# Designing a minibinder for an SgcJ/EcaC family oxidoreductase

The target is an SgcJ/EcaC family oxidoreductase.

Target sequence: MSRPVMSEQAASGEDLQAIEEIFGEIQAGVGEFDADRVGARFTANASFTTPAGQRFDGWEAVNAHHRRQLANPVEGFRTRIALERVTFPAPDTAVVFVRQYASTAAGDFANAGTWVLVKRDGGWWVHAVHNTNVATTG

Starting binder sequence: HLTPAERKELEEFYKLLVEAQAQGGSLDKVYRDFKSYLKEKGIFGPEEMKIVEKNMKKLVVQVASDNFV

All structures and binding outcomes here come from prediction, not from measurement.

## Candidate 1

Q: With the starting binder as the baseline, what do A22P and D28Y do?

A: Predicted affinity decreases sharply. In binder helix 2, D28 touches target V74 and hydrogen-bonds to the backbone of target E75, whereas Y28 only rests against E75. P22 grazes target R68 as alanine does, but proline may disturb helix 1.

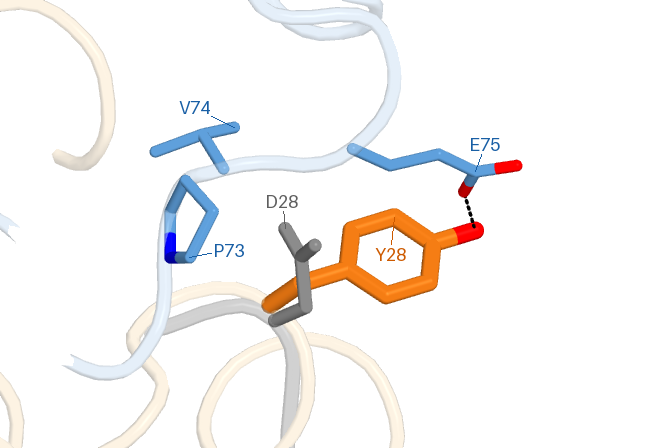
D28Y, with the old side chain gray, the new one orange, and target P73, V74 and E75 blue. Only one of the repeated predictions is pictured each time, with dashes for its possible hydrogen bonds; the text follows the consensus of the predictions, so the two can differ.

## Candidate 2

Q: How do V61T and S65Q, both in binder helix 3, fare?

A: They decrease predicted affinity. The more polar T61 loses valine's contact with target F109, and binder N67 loses its backbone hydrogen bond to target H65. Q65 adds hydrogen bonds to target N133 and the backbone of A110 and V134, which apparently do not compensate.

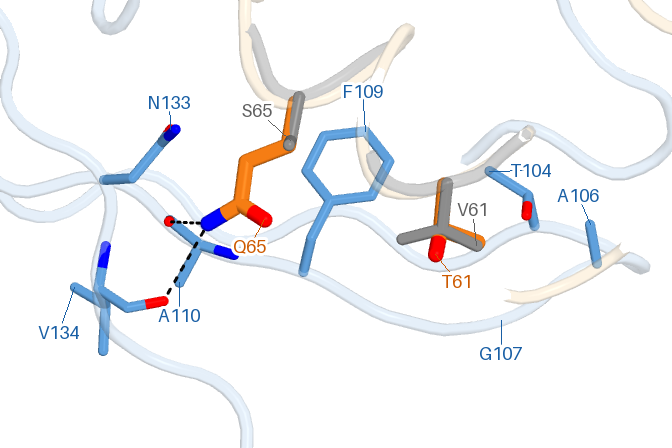
V61T and S65Q near target A106, G107, F109 and N133.

## Candidate 3

Q: What follows from N67V and F68V near the binder's C-terminus?

A: Predicted affinity decreases. V68 keeps target Q100 and F109 and adds N111, but gives up the ring's contacts with V30, F77 and A102. Binder D66 also loses the hydrogen bonds its backbone makes to target T50 and A52, suggesting that the whole segment shifts.

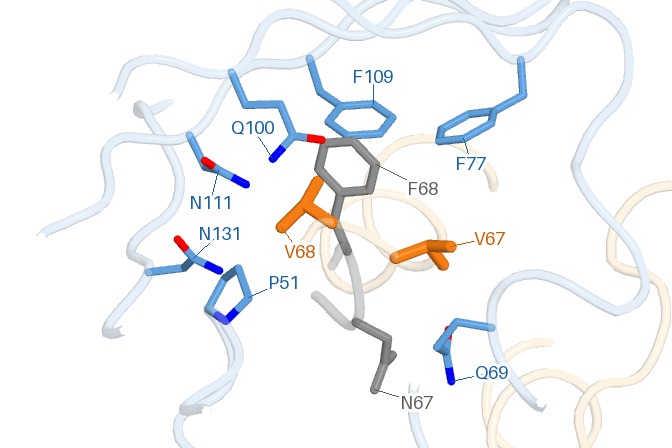
N67V and F68V with target Q69, F77, Q100 and F109.

## Candidate 4

Q: What happens with S26H and L27P, where a loop enters binder helix 2?

A: There is a large decrease in predicted affinity. H26 still meets target N72, and P27 keeps target V74 while adding N72, so the contacts do not explain it. Proline may strain the local backbone.

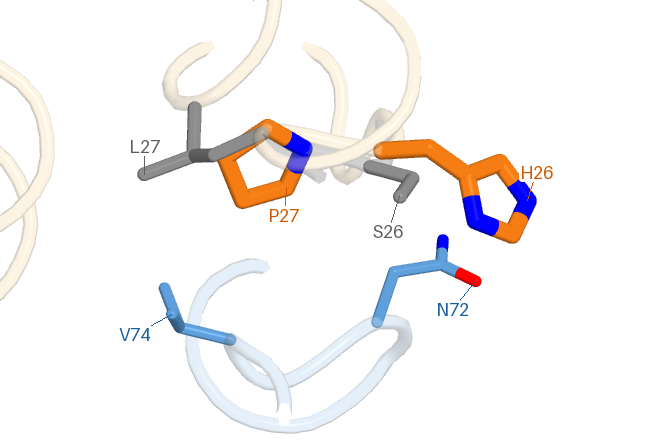
S26H and L27P beside target N72 and V74.

## Candidate 5

Q: How does the binder respond to G25N and D28S?

A: Its predicted affinity decreases. S28 keeps the hydrogen bond to the backbone of target E75 and removes a like-charge pairing, but loses contact with target V74. Loop position 25 only brushes target N72 either way, though glycine's flexibility may matter there.

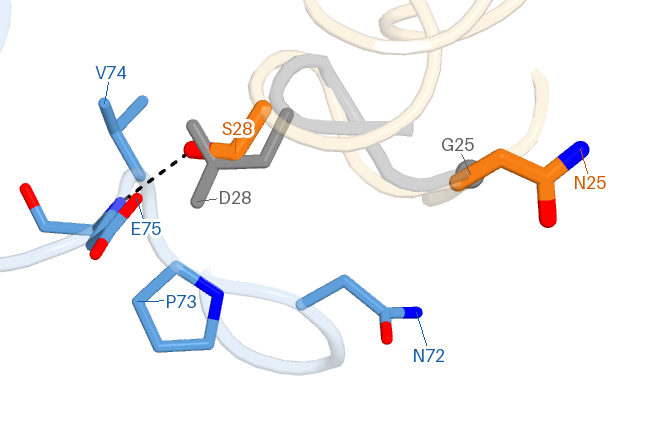
G25N and D28S alongside target N72, P73, V74 and E75.

## Candidate 6

Q: What is the effect of D28A with A64M?

A: Predicted affinity is about unchanged, and the baseline stays. In helix 3, M64 extends alanine's contact with target F109 to V74 and T104. Meanwhile, A28 loses the bond to target E75, and binder positions 27, 28 and 60 loosen or lose their hold on V74. Gains and losses may cancel.

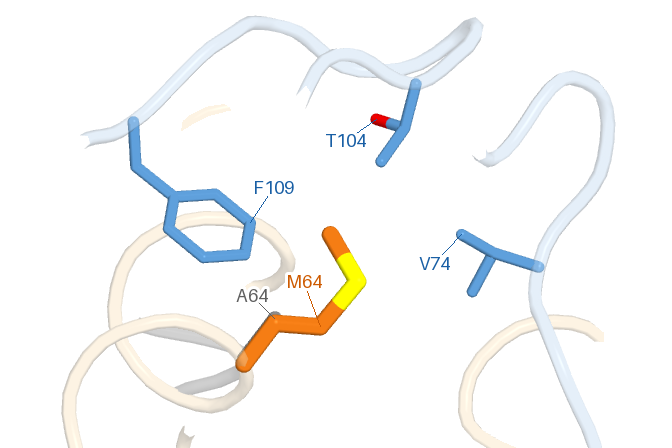
A64M among target V74, T104 and F109.

## Candidate 7

Q: What do F68Y and V69I do in the binder's tail?

A: Predicted affinity increases, and this candidate becomes the baseline. Y68 keeps target F77, Q100 and F109, loses V30 and A102, and gains a hydrogen bond to T79. I69 retains valine's contacts and also reaches target L70. The added hydroxyl, the extra nonpolar surface or both could be responsible.

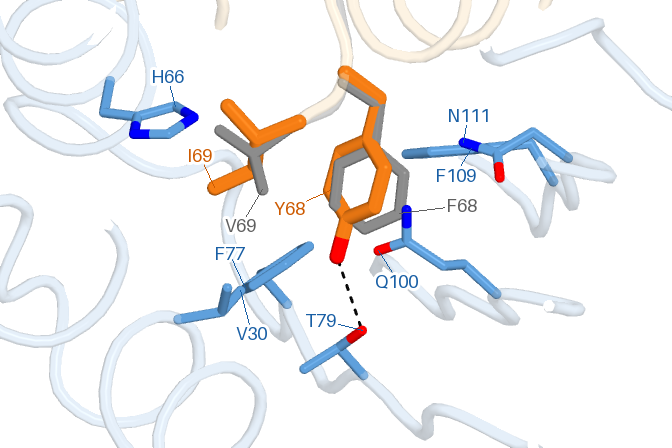
F68Y and V69I with target V30, H66, F77, T79 and F109.

## Candidate 8

Q: How do D28E and D66N compare with this baseline?

A: Predicted affinity decreases steeply. In helix 3, N66 preserves the backbone bonds to target T50 and A52 but loses the hydrogen bond to target N133, whose amide may prefer a charged acceptor. E28 stays near the like charge of target E75 and leaves V74, while binder I69 loses target Q69.

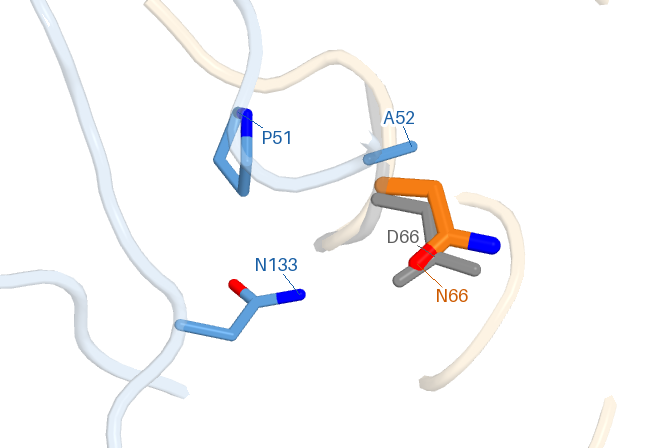
D66N near target P51, A52 and N133.

## Candidate 9

Q: What comes of pairing A64L with Y68S?

A: The pair increases predicted affinity and joins I69 in the baseline. L64 spans target F109 and V74, while binder L27 and V60 let go of V74. S68 gives up target F77, T79 and Q100, but hydrogen-bonds to N111 and, through its backbone, N131. Binder I69 loses its backbone bond to Q100. Leucine's fit between two nonpolar side chains plausibly helps.

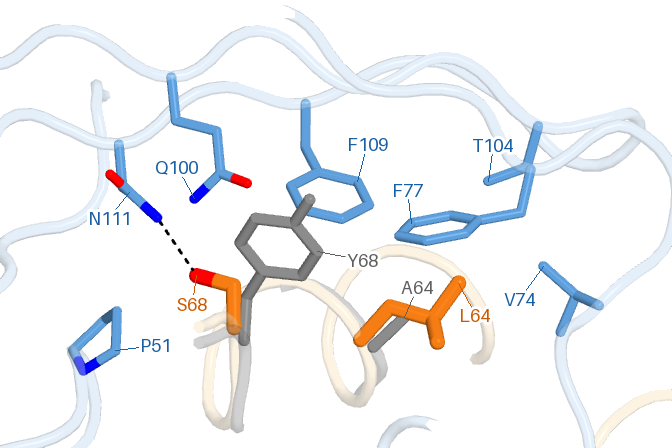
A64L and Y68S with target V74, F77, F109 and N111.

## Candidate 10

Q: What if S26G is combined with S68Y, restoring the tyrosine?

A: Predicted affinity holds about level, so both serines stay. Y68 recovers target F77, Q100 and the T79 bond in place of the bonds to N111 and N131. G26 hardly reaches target N72, and binder S65 loses a hydrogen bond it makes to target N133 in the baseline. Position 68 seems to allow two arrangements.

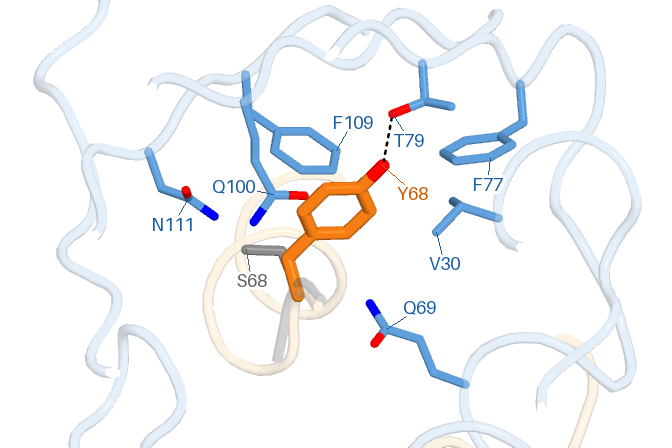
S68Y among target F77, T79, Q100, F109 and N111.

## Candidate 11

Q: How do the substitutions V61W and I69Y turn out?

A: Predicted affinity decreases greatly. In the baseline, V61 lies against target A106, G107 and F109, and I69 against target H66, Q69 and L70. The candidate cannot be placed reliably on the target, so its contacts are unknown. One or both rings may be too bulky.

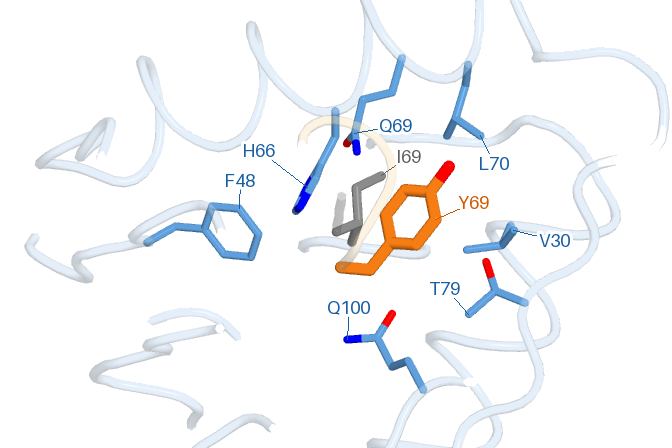
I69Y with target V30, F48, H66, Q69 and L70.

## Candidate 12

Q: What results from Q23W and S65V?

A: The result is a decrease in predicted affinity. V65 touches target F109 and N133 but lacks the hydroxyl to hydrogen-bond with N133. That loss is a plausible cause, since position 23 in helix 1 only skims target R68 before and after.

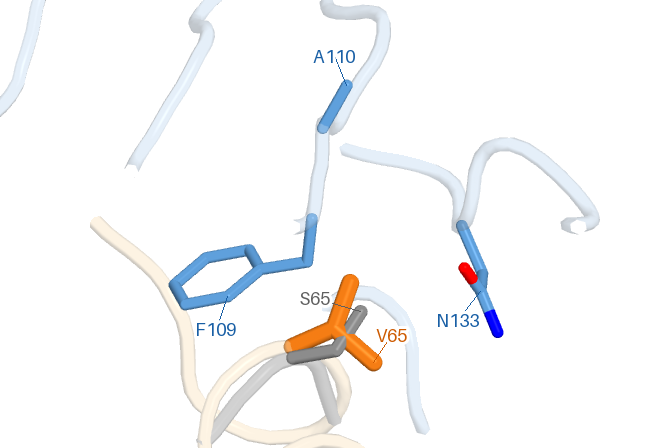
S65V beside target F109, A110 and N133.

## Candidate 13

Q: Where do D28N and L64F take the design?

A: Predicted affinity decreases markedly. F64 adds target Q69, P73 and F77 to leucine's partners, and N28 hydrogen-bonds to the backbone of target P73 as well as E75. Binder L27 and V60 regain target V74, while binder Q21 loses target Q69. These mostly richer contacts do not explain the outcome, though the ring might crowd the site.

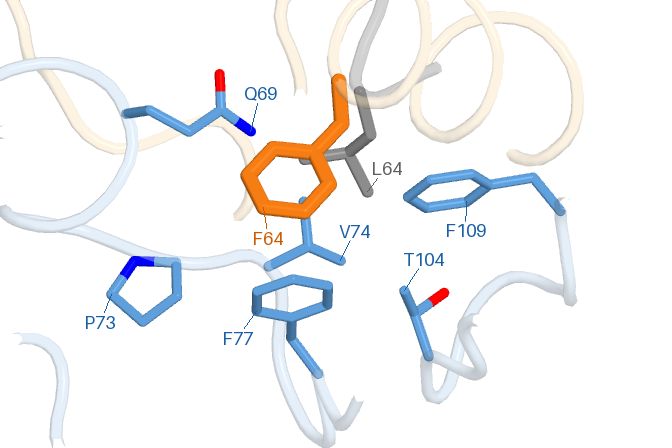
L64F among target Q69, P73, V74, F77 and F109.

## Candidate 14

Q: What do E6M and Q23A in binder helix 1 do?

A: They leave predicted affinity roughly the same and are not kept. Position 6 has no lasting contact with the target, and position 23 stays at the fringe of target R68, so both probably contribute little.

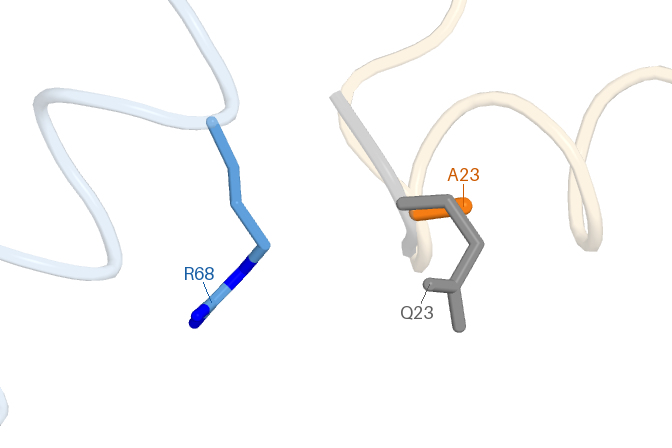
Q23A near target R68.

## Candidate 15

Q: How does a candidate with D28L and D66Q fare?

A: It shows a large decrease in predicted affinity. L28 loses aspartate's contacts with target V74 and E75. Q66 keeps the backbone bonds to target T50 and A52 but, like asparagine earlier, misses target N133. Either loss could matter.

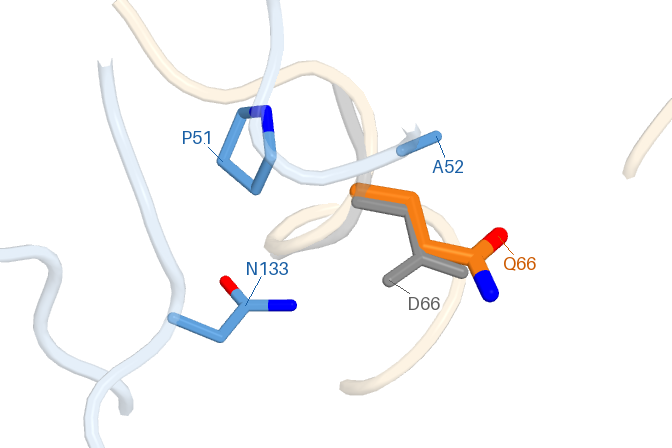
D66Q with target P51, A52 and N133.

## Candidate 16

Q: What is the outcome of A22L with I69E?

A: Predicted affinity is essentially steady, and the baseline stands. Binder E69 trades target Q69 and L70 for I26, V30, F48 and W115, and hydrogen-bonds to target H66, which may offset the cost of placing a charge among nonpolar groups. L22 remains marginal to target R68.

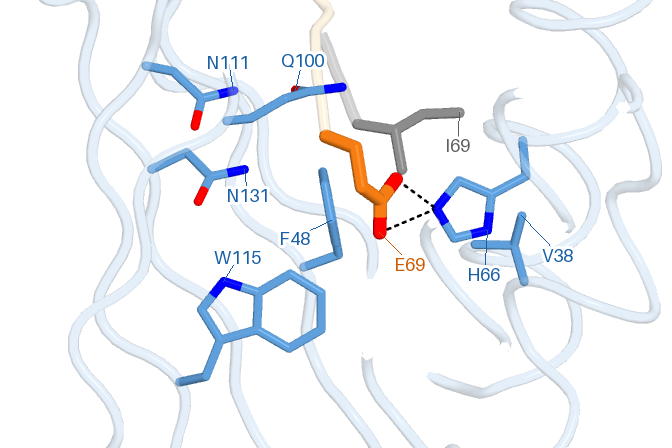
I69E among target F48, H66, Q100, W115 and N131.

## Candidate 17

Q: What happens with S26T and S65G?

A: Predicted affinity decreases strongly. T26 gains a hydrogen bond to target N72, but G65 loses the bond to target N133 and most contact with F109. Glycine may also loosen helix 3.

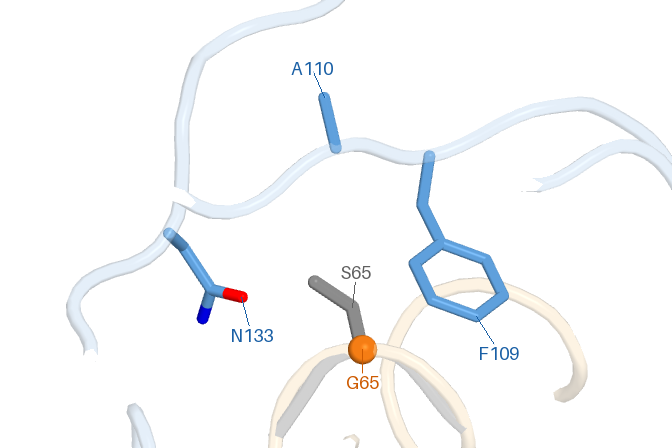
S65G beside target F109, A110 and N133.

## The best design and what the target wants

Candidate 9 is the best overall. It carries A64L, F68S and V69I relative to the start, with a large increase in predicted affinity.

Final binder sequence: HLTPAERKELEEFYKLLVEAQAQGGSLDKVYRDFKSYLKEKGIFGPEEMKIVEKNMKKLVVQVLSDNSI

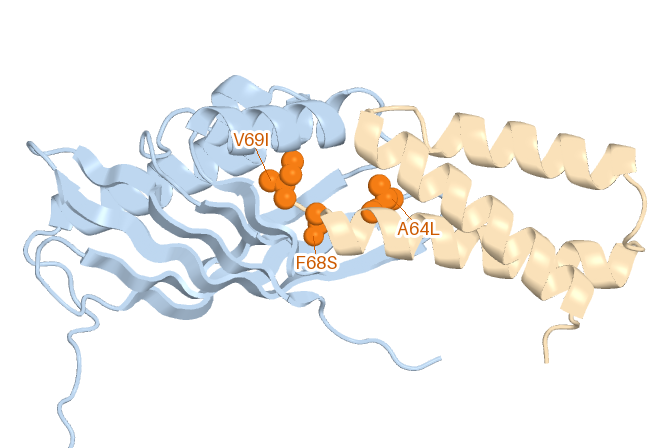
The final complex, with the target pale blue, the binder pale orange and side chains that differ from the start as orange spheres.

The predictions favor an interface carried by binder helix 3 and the tail. Because substitutions come in pairs, each positional preference is an inference. Medium-sized nonpolar side chains suit three sites: V61 against target A106, G107 and F109, L64 between target V74 and F109, and I69 against target H66, Q69 and L70. Glutamate also appears tolerated at binder position 69. Short polar residues suit the rest, with binder S65 and D66 bonding to target N133 and the D66 backbone holding target T50 and A52. Binder position 68 accepts serine or tyrosine, each with its own hydrogen-bond partner.

In helix 2, the predictions favor keeping D28 against target V74 and the E75 backbone, despite the like charge. They argue against replacing binder S65 or D66, against aromatic rings at 61, 64 or 69, against valine at 67 and 68 together, and against proline at 22 or 27.